The starting design was a 91-residue helical minibinder, modelled against an AraC effector-binding domain-containing protein from Bacillota.

Target sequence: MEYQIEVREIEPVRVVFMKYRGIVAKANKVFPNVFKSVRGKTNGAPFFSYQSMNPKTGFGELELCVPTEEIPAGNGIEVKEMPRIKAICVTHRGSYETIELAYAAIDEYAAVHELRLAAPFREVFIKGPGMIFKGNPAQYITEIQFPIMEG

Starting binder: GRPTIKEALIEFFAYYGEQIEETREDFEAILNGKLTDERKEQLREFLLDFFGLEVSEEELERFLEELEDLKEEFFERVQEAIRRRRKGRNQ

In silico complex, binder last:
Amino acid sequence: MEYQIEVREIEPVRVVFMKYRGIVAKANKVFPNVFKSVRGKTNGAPFFSYQSMNPKTGFGELELCVPTEEIPAGNGIEVKEMPRIKAICVTHRGSYETIELAYAAIDEYAAVHELRLAAPFREVFIKGPGMIFKGNPAQYITEIQFPIMEG
Amino acid sequence: GRPTIKEALIEFFAYYGEQIEETREDFEAILNGKLTDERKEQLREFLLDFFGLEVSEEELERFLEELEDLKEEFFERVQEAIRRRRKGRNQ
Repeated sequence: MEYQIEVREIEPVRVVFMKYRGIVAKANKVFPNVFKSVRGKTNGAPFFSYQSMNPKTGFGELELCVPTEEIPAGNGIEVKEMPRIKAICVTHRGSYETIELAYAAIDEYAAVHELRLAAPFREVFIKGPGMIFKGNPAQYITEIQFPIMEG
Repeated sequence: GRPTIKEALIEFFAYYGEQIEETREDFEAILNGKLTDERKEQLREFLLDFFGLEVSEEELERFLEELEDLKEEFFERVQEAIRRRRKGRNQ
């Protein structure tokens, strides 16, 4: 799979979010609760913001984020403004099972251009499973936004 | 009280049906009524996870059979719930 790689400025965005610590593949059981807390309109695609992830175990520390200007309702739901970042951006089309190819492309790009990757990085779910039905994983669209250190 | 399957789904679709394209797809799939066994299990899991509503396979089958006869009513109930939310009225 060939990836188009861009370095972009990502604008600040207000999010409603929940902290999650556990197996990343199971976060989809919890993520709907963040949407449930938003009593109104969202302002863009939902995303995970990863503080860390162990690729051998799949255990991660991340924030399950929904962009919105609404005031959330619910326990364990927090609000913040995500910062402006400069990031290597790659769009992955297909199942999450092959998303490691996108991360490999980011690593290679960073190495070739002598860029230092930083955390937290984001997976933006442009098109994913529905809240009820999973749909066709081959049609999923995920943008990875991996911050780079400046200076 | 414990909501019925119908009430739970009307509430869910009224909240999310216009905001999330995948939720609209979910709504249409349920209205079309020909869910595979896999999709029936996904729906049962959703009702448990999102609403805390534990539904047996037999209960779900009964709901889906009833829905085939009442598709227009179910659709209209969701549309009415959407209209109430748009106006911001708490009646």

The binder's first three helices gathered around a target loop bearing the hydrophobic residues M131, I132 and F133, whose backbone was hydrogen-bonded by binder D26. Binder Y16 and F50 rested against the target helix containing F35 and K36. All structures and binding effects here were computed rather than measured, and may be mistaken. Each step edited the parent sequence, meaning the best binder up to that point.

The first step introduced F13W and D26M, and the complex was predicted to be less stable. Methionine still lay against target I132 and F133 but could not reproduce the aspartate's hydrogen bonds to the loop backbone. Tryptophan lost the contact F13 had made with target I132. Either loss could have contributed.

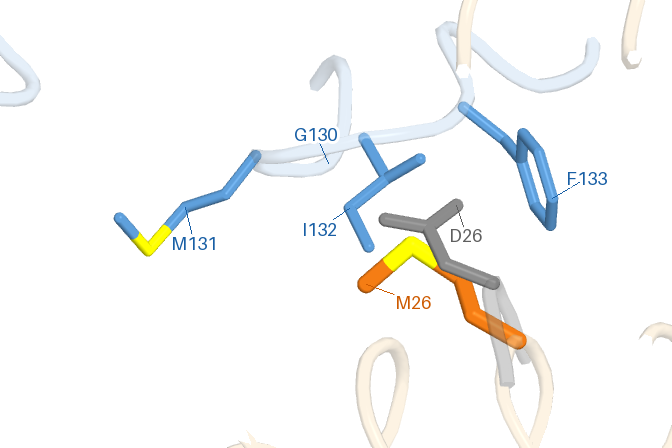
D26M beside target G130 to F133, with the old side chain gray, the new one orange and target residues blue. Each close-up shows one of several predicted models, with close polar atoms joined by dashes; the description keeps to bonds found in a majority of the models.

Relative to the parent sequence, L35W with R39F seemed to strongly disfavor complex formation in the model. Both original residues had leaned on target F133, from a binder loop and helix 3 respectively. The variant could not be placed reliably, so crowding by the new rings was only a possible cause.

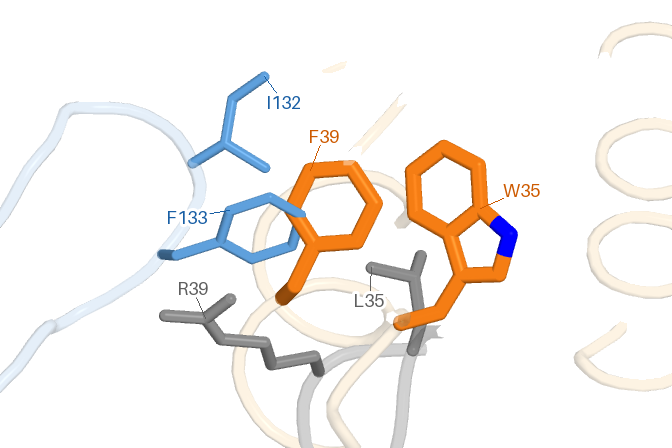
R39F and L35W laid onto the earlier pose, near target I132 and F133.

The L35G/L43R mutant was expected to bind much less avidly, and had no dependable pose. The leucines had touched target F133 and I132 respectively. Glycine removed one hydrophobic side chain, while arginine probably brought a charge into nonpolar surroundings.

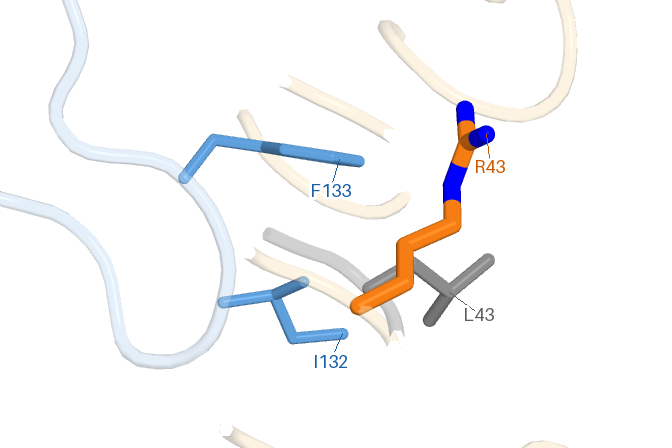
L43R near target I132 and F133.

With A29P and D49F, the computed complex was about as stable as before, and the parent sequence was retained. Proline preserved the alanine's contact with target F133. In helix 3, phenylalanine exchanged a salt bridge with target K29 for packing against that lysine, perhaps an even trade.

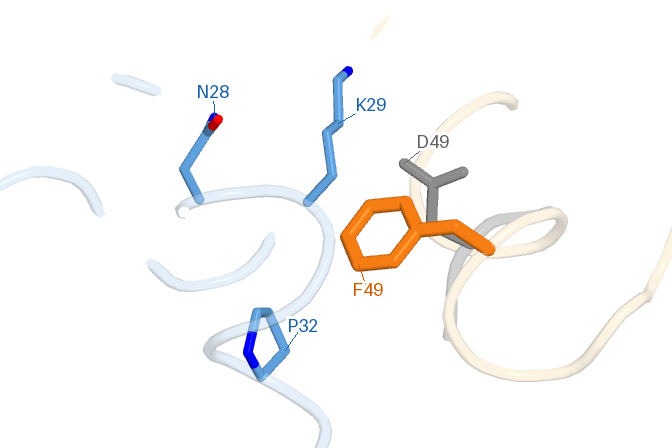
D49F with target N28, K29 and P32.

The pair R39I and F46W was predicted to disfavor binding sharply, leaving no reliable placement. Binder R39 had contacted target F133, and F46 had covered target M131 and I132. Tryptophan may have been too bulky there, though its effect could not be separated from the isoleucine's.

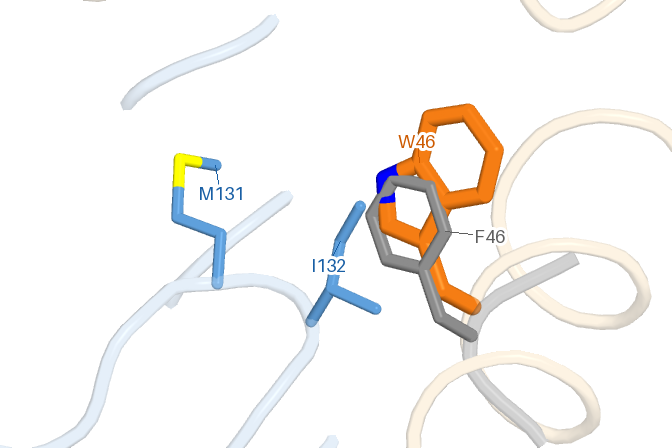
F46W superimposed on the earlier pose, beside target M131 and I132.

The D26M/L35M mutant was expected to bind less avidly than the parent sequence. Binder M35 maintained the contact with target F133, but M26 no longer engaged the loop consistently. This second setback involving D26M suggested that the target's backbone needed a hydrogen-bonding partner.

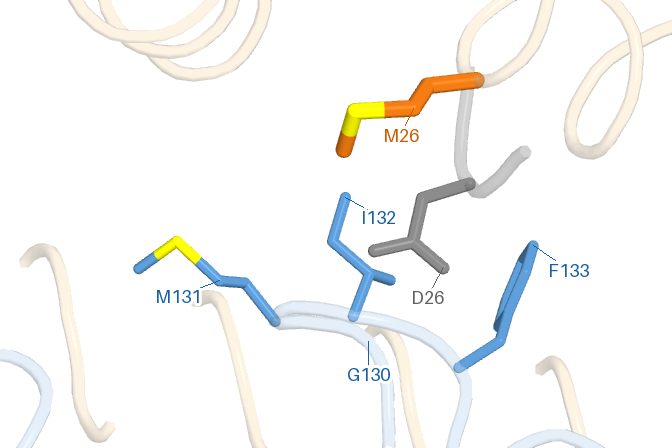
D26M alongside target G130, M131, I132 and F133.

Once the binder acquired Y16E and L35W, predicted stability was essentially unchanged, and neither edit was kept. Glutamate only grazed target F35 and K36, whose backbone the tyrosine had hydrogen-bonded; the contacts did not explain why this cost so little. Tryptophan took over the leucine's packing against target F133, and its tolerance here pointed toward R39F as the trouble in the second step.

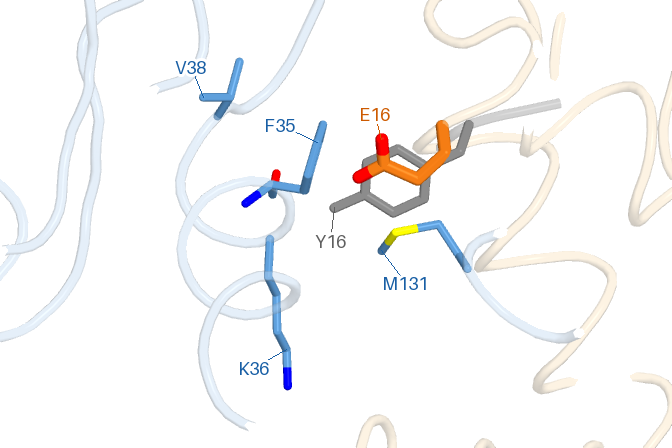
Y16E with target F35, K36, V38 and M131.

Together, T23L and L43Y appeared to disfavor the modelled complex. Leucine settled against target M131, which threonine had only brushed, and tyrosine reached target F133 as well as I132. However, binder E22 lost its hold on target G128 and G130, so the added bulk may have disturbed the fit around the loop.

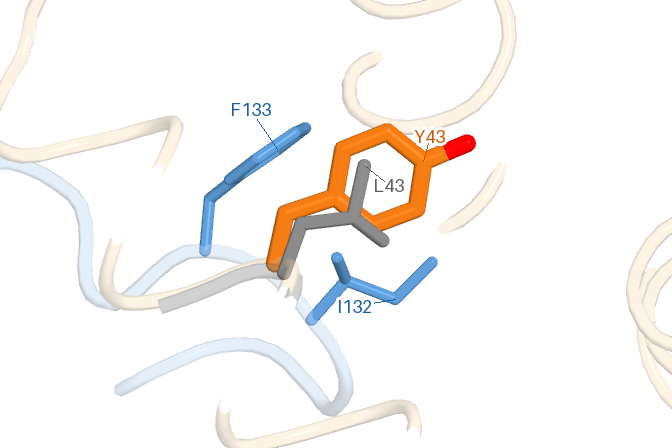
L43Y beside target I132 and F133.

The L43K/F50H mutant was predicted to bind far less avidly, with no trustworthy pose. Binder L43 had met target I132, while F50 had spanned target P32, K36 and M131. Both edits made a hydrophobic surface more polar, and lysine echoed the positive charge tried earlier at position 43.

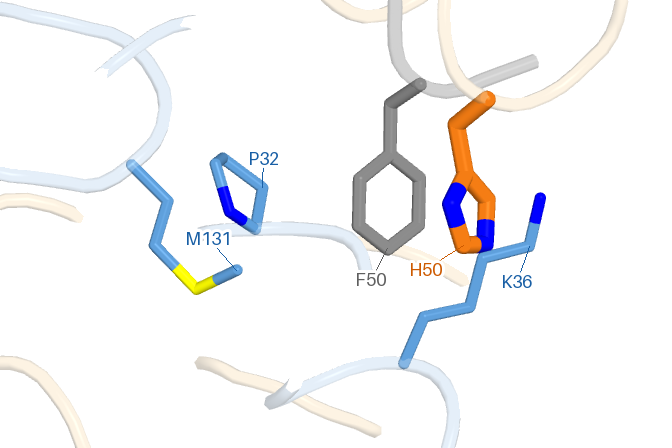
F50H mapped onto the earlier pose, with target P32, K36 and M131.

Given R39W and F46V, the complex was computed to be much less stable, and its geometry was uncertain. Valine was probably too short to replace the ring against target M131 and I132. Tryptophan also put a bulky hydrophobe where a flexible, polar side chain had met target F133.

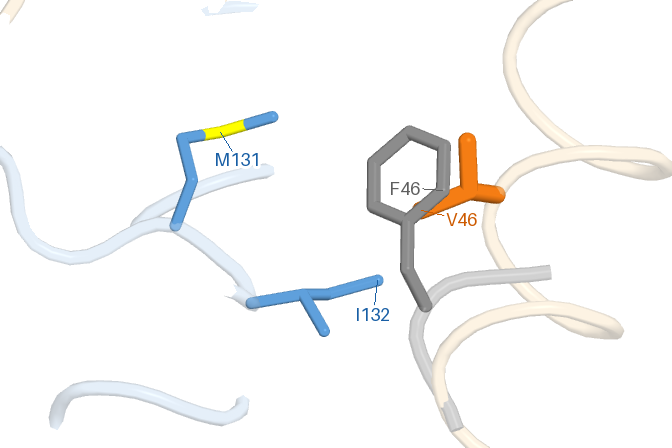
F46V near target M131 and I132.

Compared with the parent sequence, I30M with F46N seemed to work heavily against binding, and the prediction gave no clear pose. Binder I30 had supported target F133. Small, polar asparagine was a likely mismatch for target M131 and I132, although the methionine could have shared the blame.

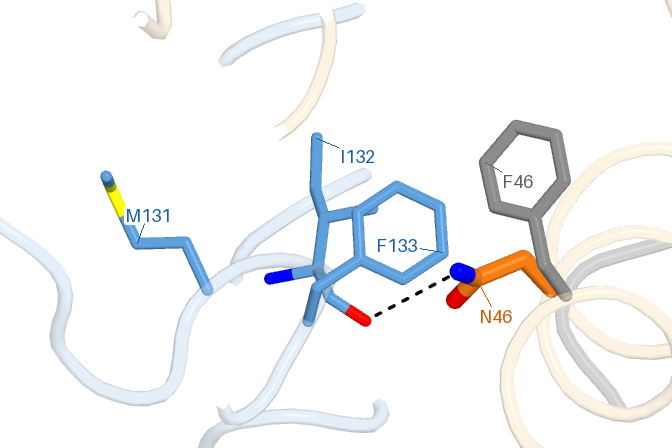
F46N with target M131, I132 and F133.

The L35Q/F46L mutant was expected to hold the target less tightly. Glutamine scarcely reached target F133, and leucine kept the phenylalanine's contact with target I132 but lost M131. Both edits thus thinned the packing around the loop.

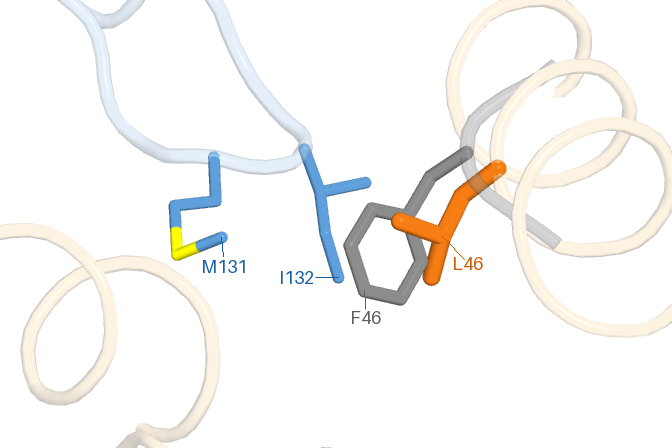
F46L next to target M131 and I132.

With F13I and F46M, the modelled complex was less stable. Isoleucine gave up the contact with target I132, while methionine, like leucine before it, reached target I132 but missed M131. Phenylalanine appeared well shaped for binder position 46, though it was never replaced on its own.

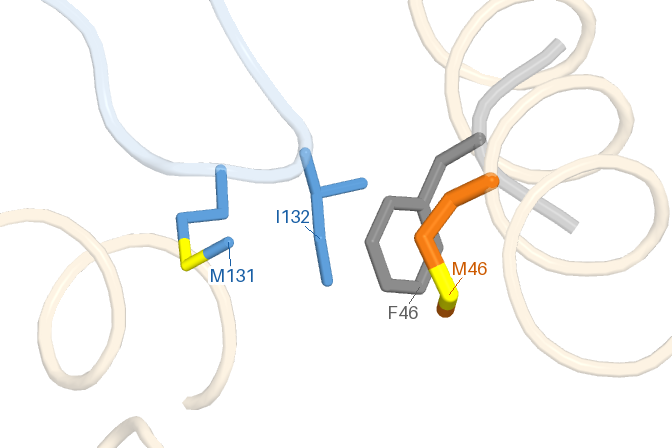
F46M beside target M131 and I132.

The edits R39Q and Q42E were predicted to favor complex formation, and both entered the parent sequence. Each position still lay against target F133. Binder E42 now packed against target K134, whose backbone the glutamine had hydrogen-bonded. Removing a positive charge and adding a negative one near this lysine plausibly helped, while glutamine kept position 39 polar.

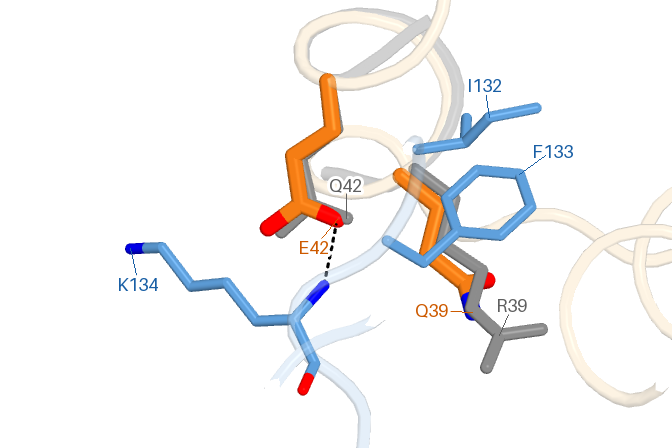
Q42E and R39Q with target I132, F133 and K134.

The G17I/I20Y mutant was expected to bind more avidly than that parent sequence, and replaced it. Tyrosine, in the loop after binder helix 1, kept the packing against target F35 and M131 and added a hydrogen bond to target T42. Neither glycine nor isoleucine at binder position 17 made lasting target contact, so any contribution there was probably indirect, such as steadying helix 1.

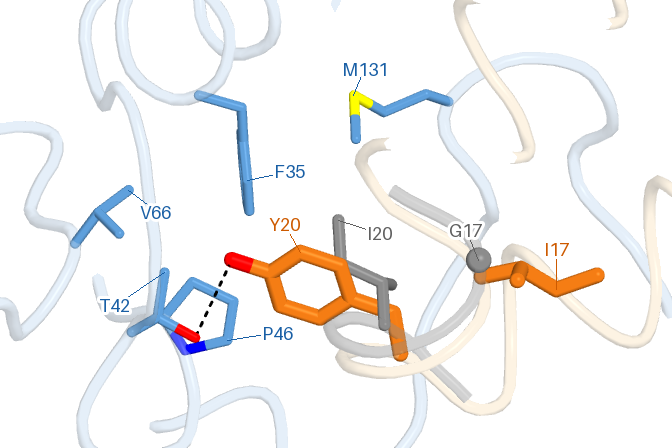
I20Y and G17I with target F35, T42, P46, V66 and M131.

When the binder took on Q19Y and Q39F, predicted stability fell steeply and no reliable pose emerged. Binder Q19 had hydrogen-bonded to target G40 and T42, an arrangement tyrosine was unlikely to reproduce. Phenylalanine again made position 39, beside target F133, hydrophobic; every such replacement had accompanied a large setback.

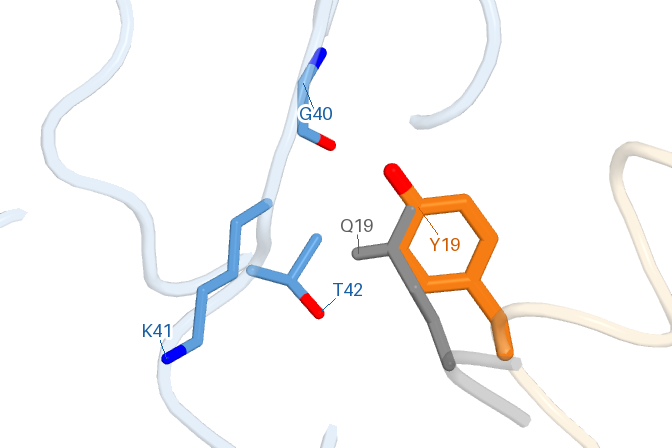
Q19Y placed on the earlier pose, near target G40, K41 and T42.

Relative to the parent sequence, Y15E with D26E seemed to favor the computed complex, and both edits were carried forward. Binder D26 had by then been bonding only to the backbone of target I132 and F133. The longer glutamate also bonded to that of M131 and packed against target G130. Binder E15 retained the tyrosine's hydrogen bond to the backbone of target G40 but lost its packing on target R39, and binder E21 gained a salt bridge with target K127. Extra reach with the same carboxylate chemistry may have helped, but neither edit was isolated.

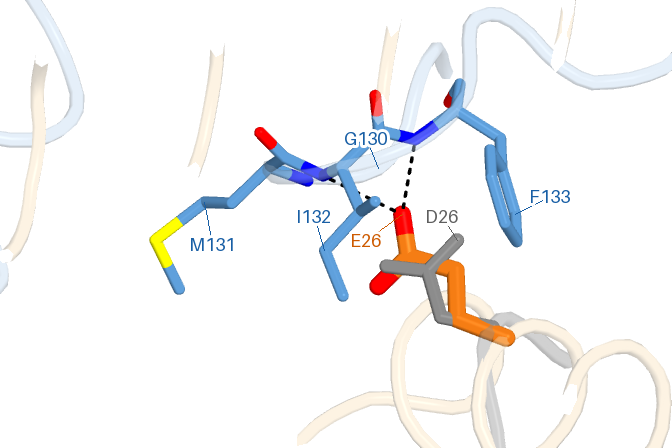
D26E with target G130, M131, I132 and F133.

The best design overall combined Y15E, G17I, I20Y, D26E, R39Q and Q42E, and was predicted to bind far better than the start.

Final binder: GRPTIKEALIEFFAEYIEQYEETREEFEAILNGKLTDEQKEELREFLLDFFGLEVSEEELERFLEELEDLKEEFFERVQEAIRRRRKGRNQ

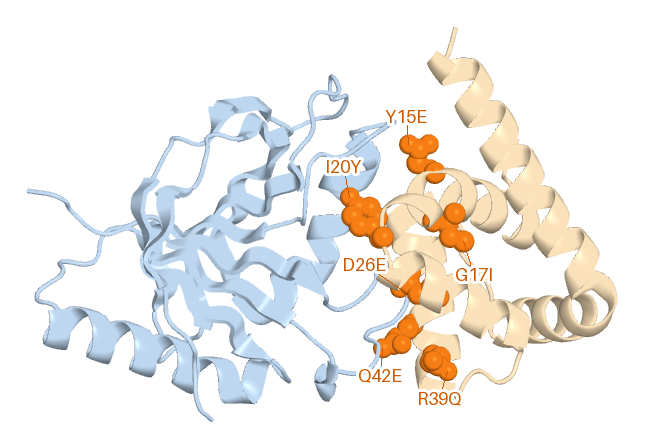
The final complex, with the target pale blue, the binder pale orange and side chains that differ from the start as orange spheres.

Because edits came in pairs, the preferences of single positions remained inferences. The predictions favored a fitted hydrophobic cradle for target M131, I132 and F133, built from binder F12, F13, I30, L43 and F46, with F50 against the target helix. They also favored a carboxylate at binder position 26 to hold the loop's backbone, glutamine at 19 to bond with target G40 and T42, and tyrosine at 20 against target F35. Around this core, the preferred binder had neutral, polar Q39 and acidic residues near target K127 and K134.

Binder positions 16, 29 and 49 appeared more forgiving, as did tryptophan at 35. The predictions disfavored variants that replaced F13 or F46, or that put methionine at 26, a hydrophobe at 39, or a positive charge or tyrosine at 43.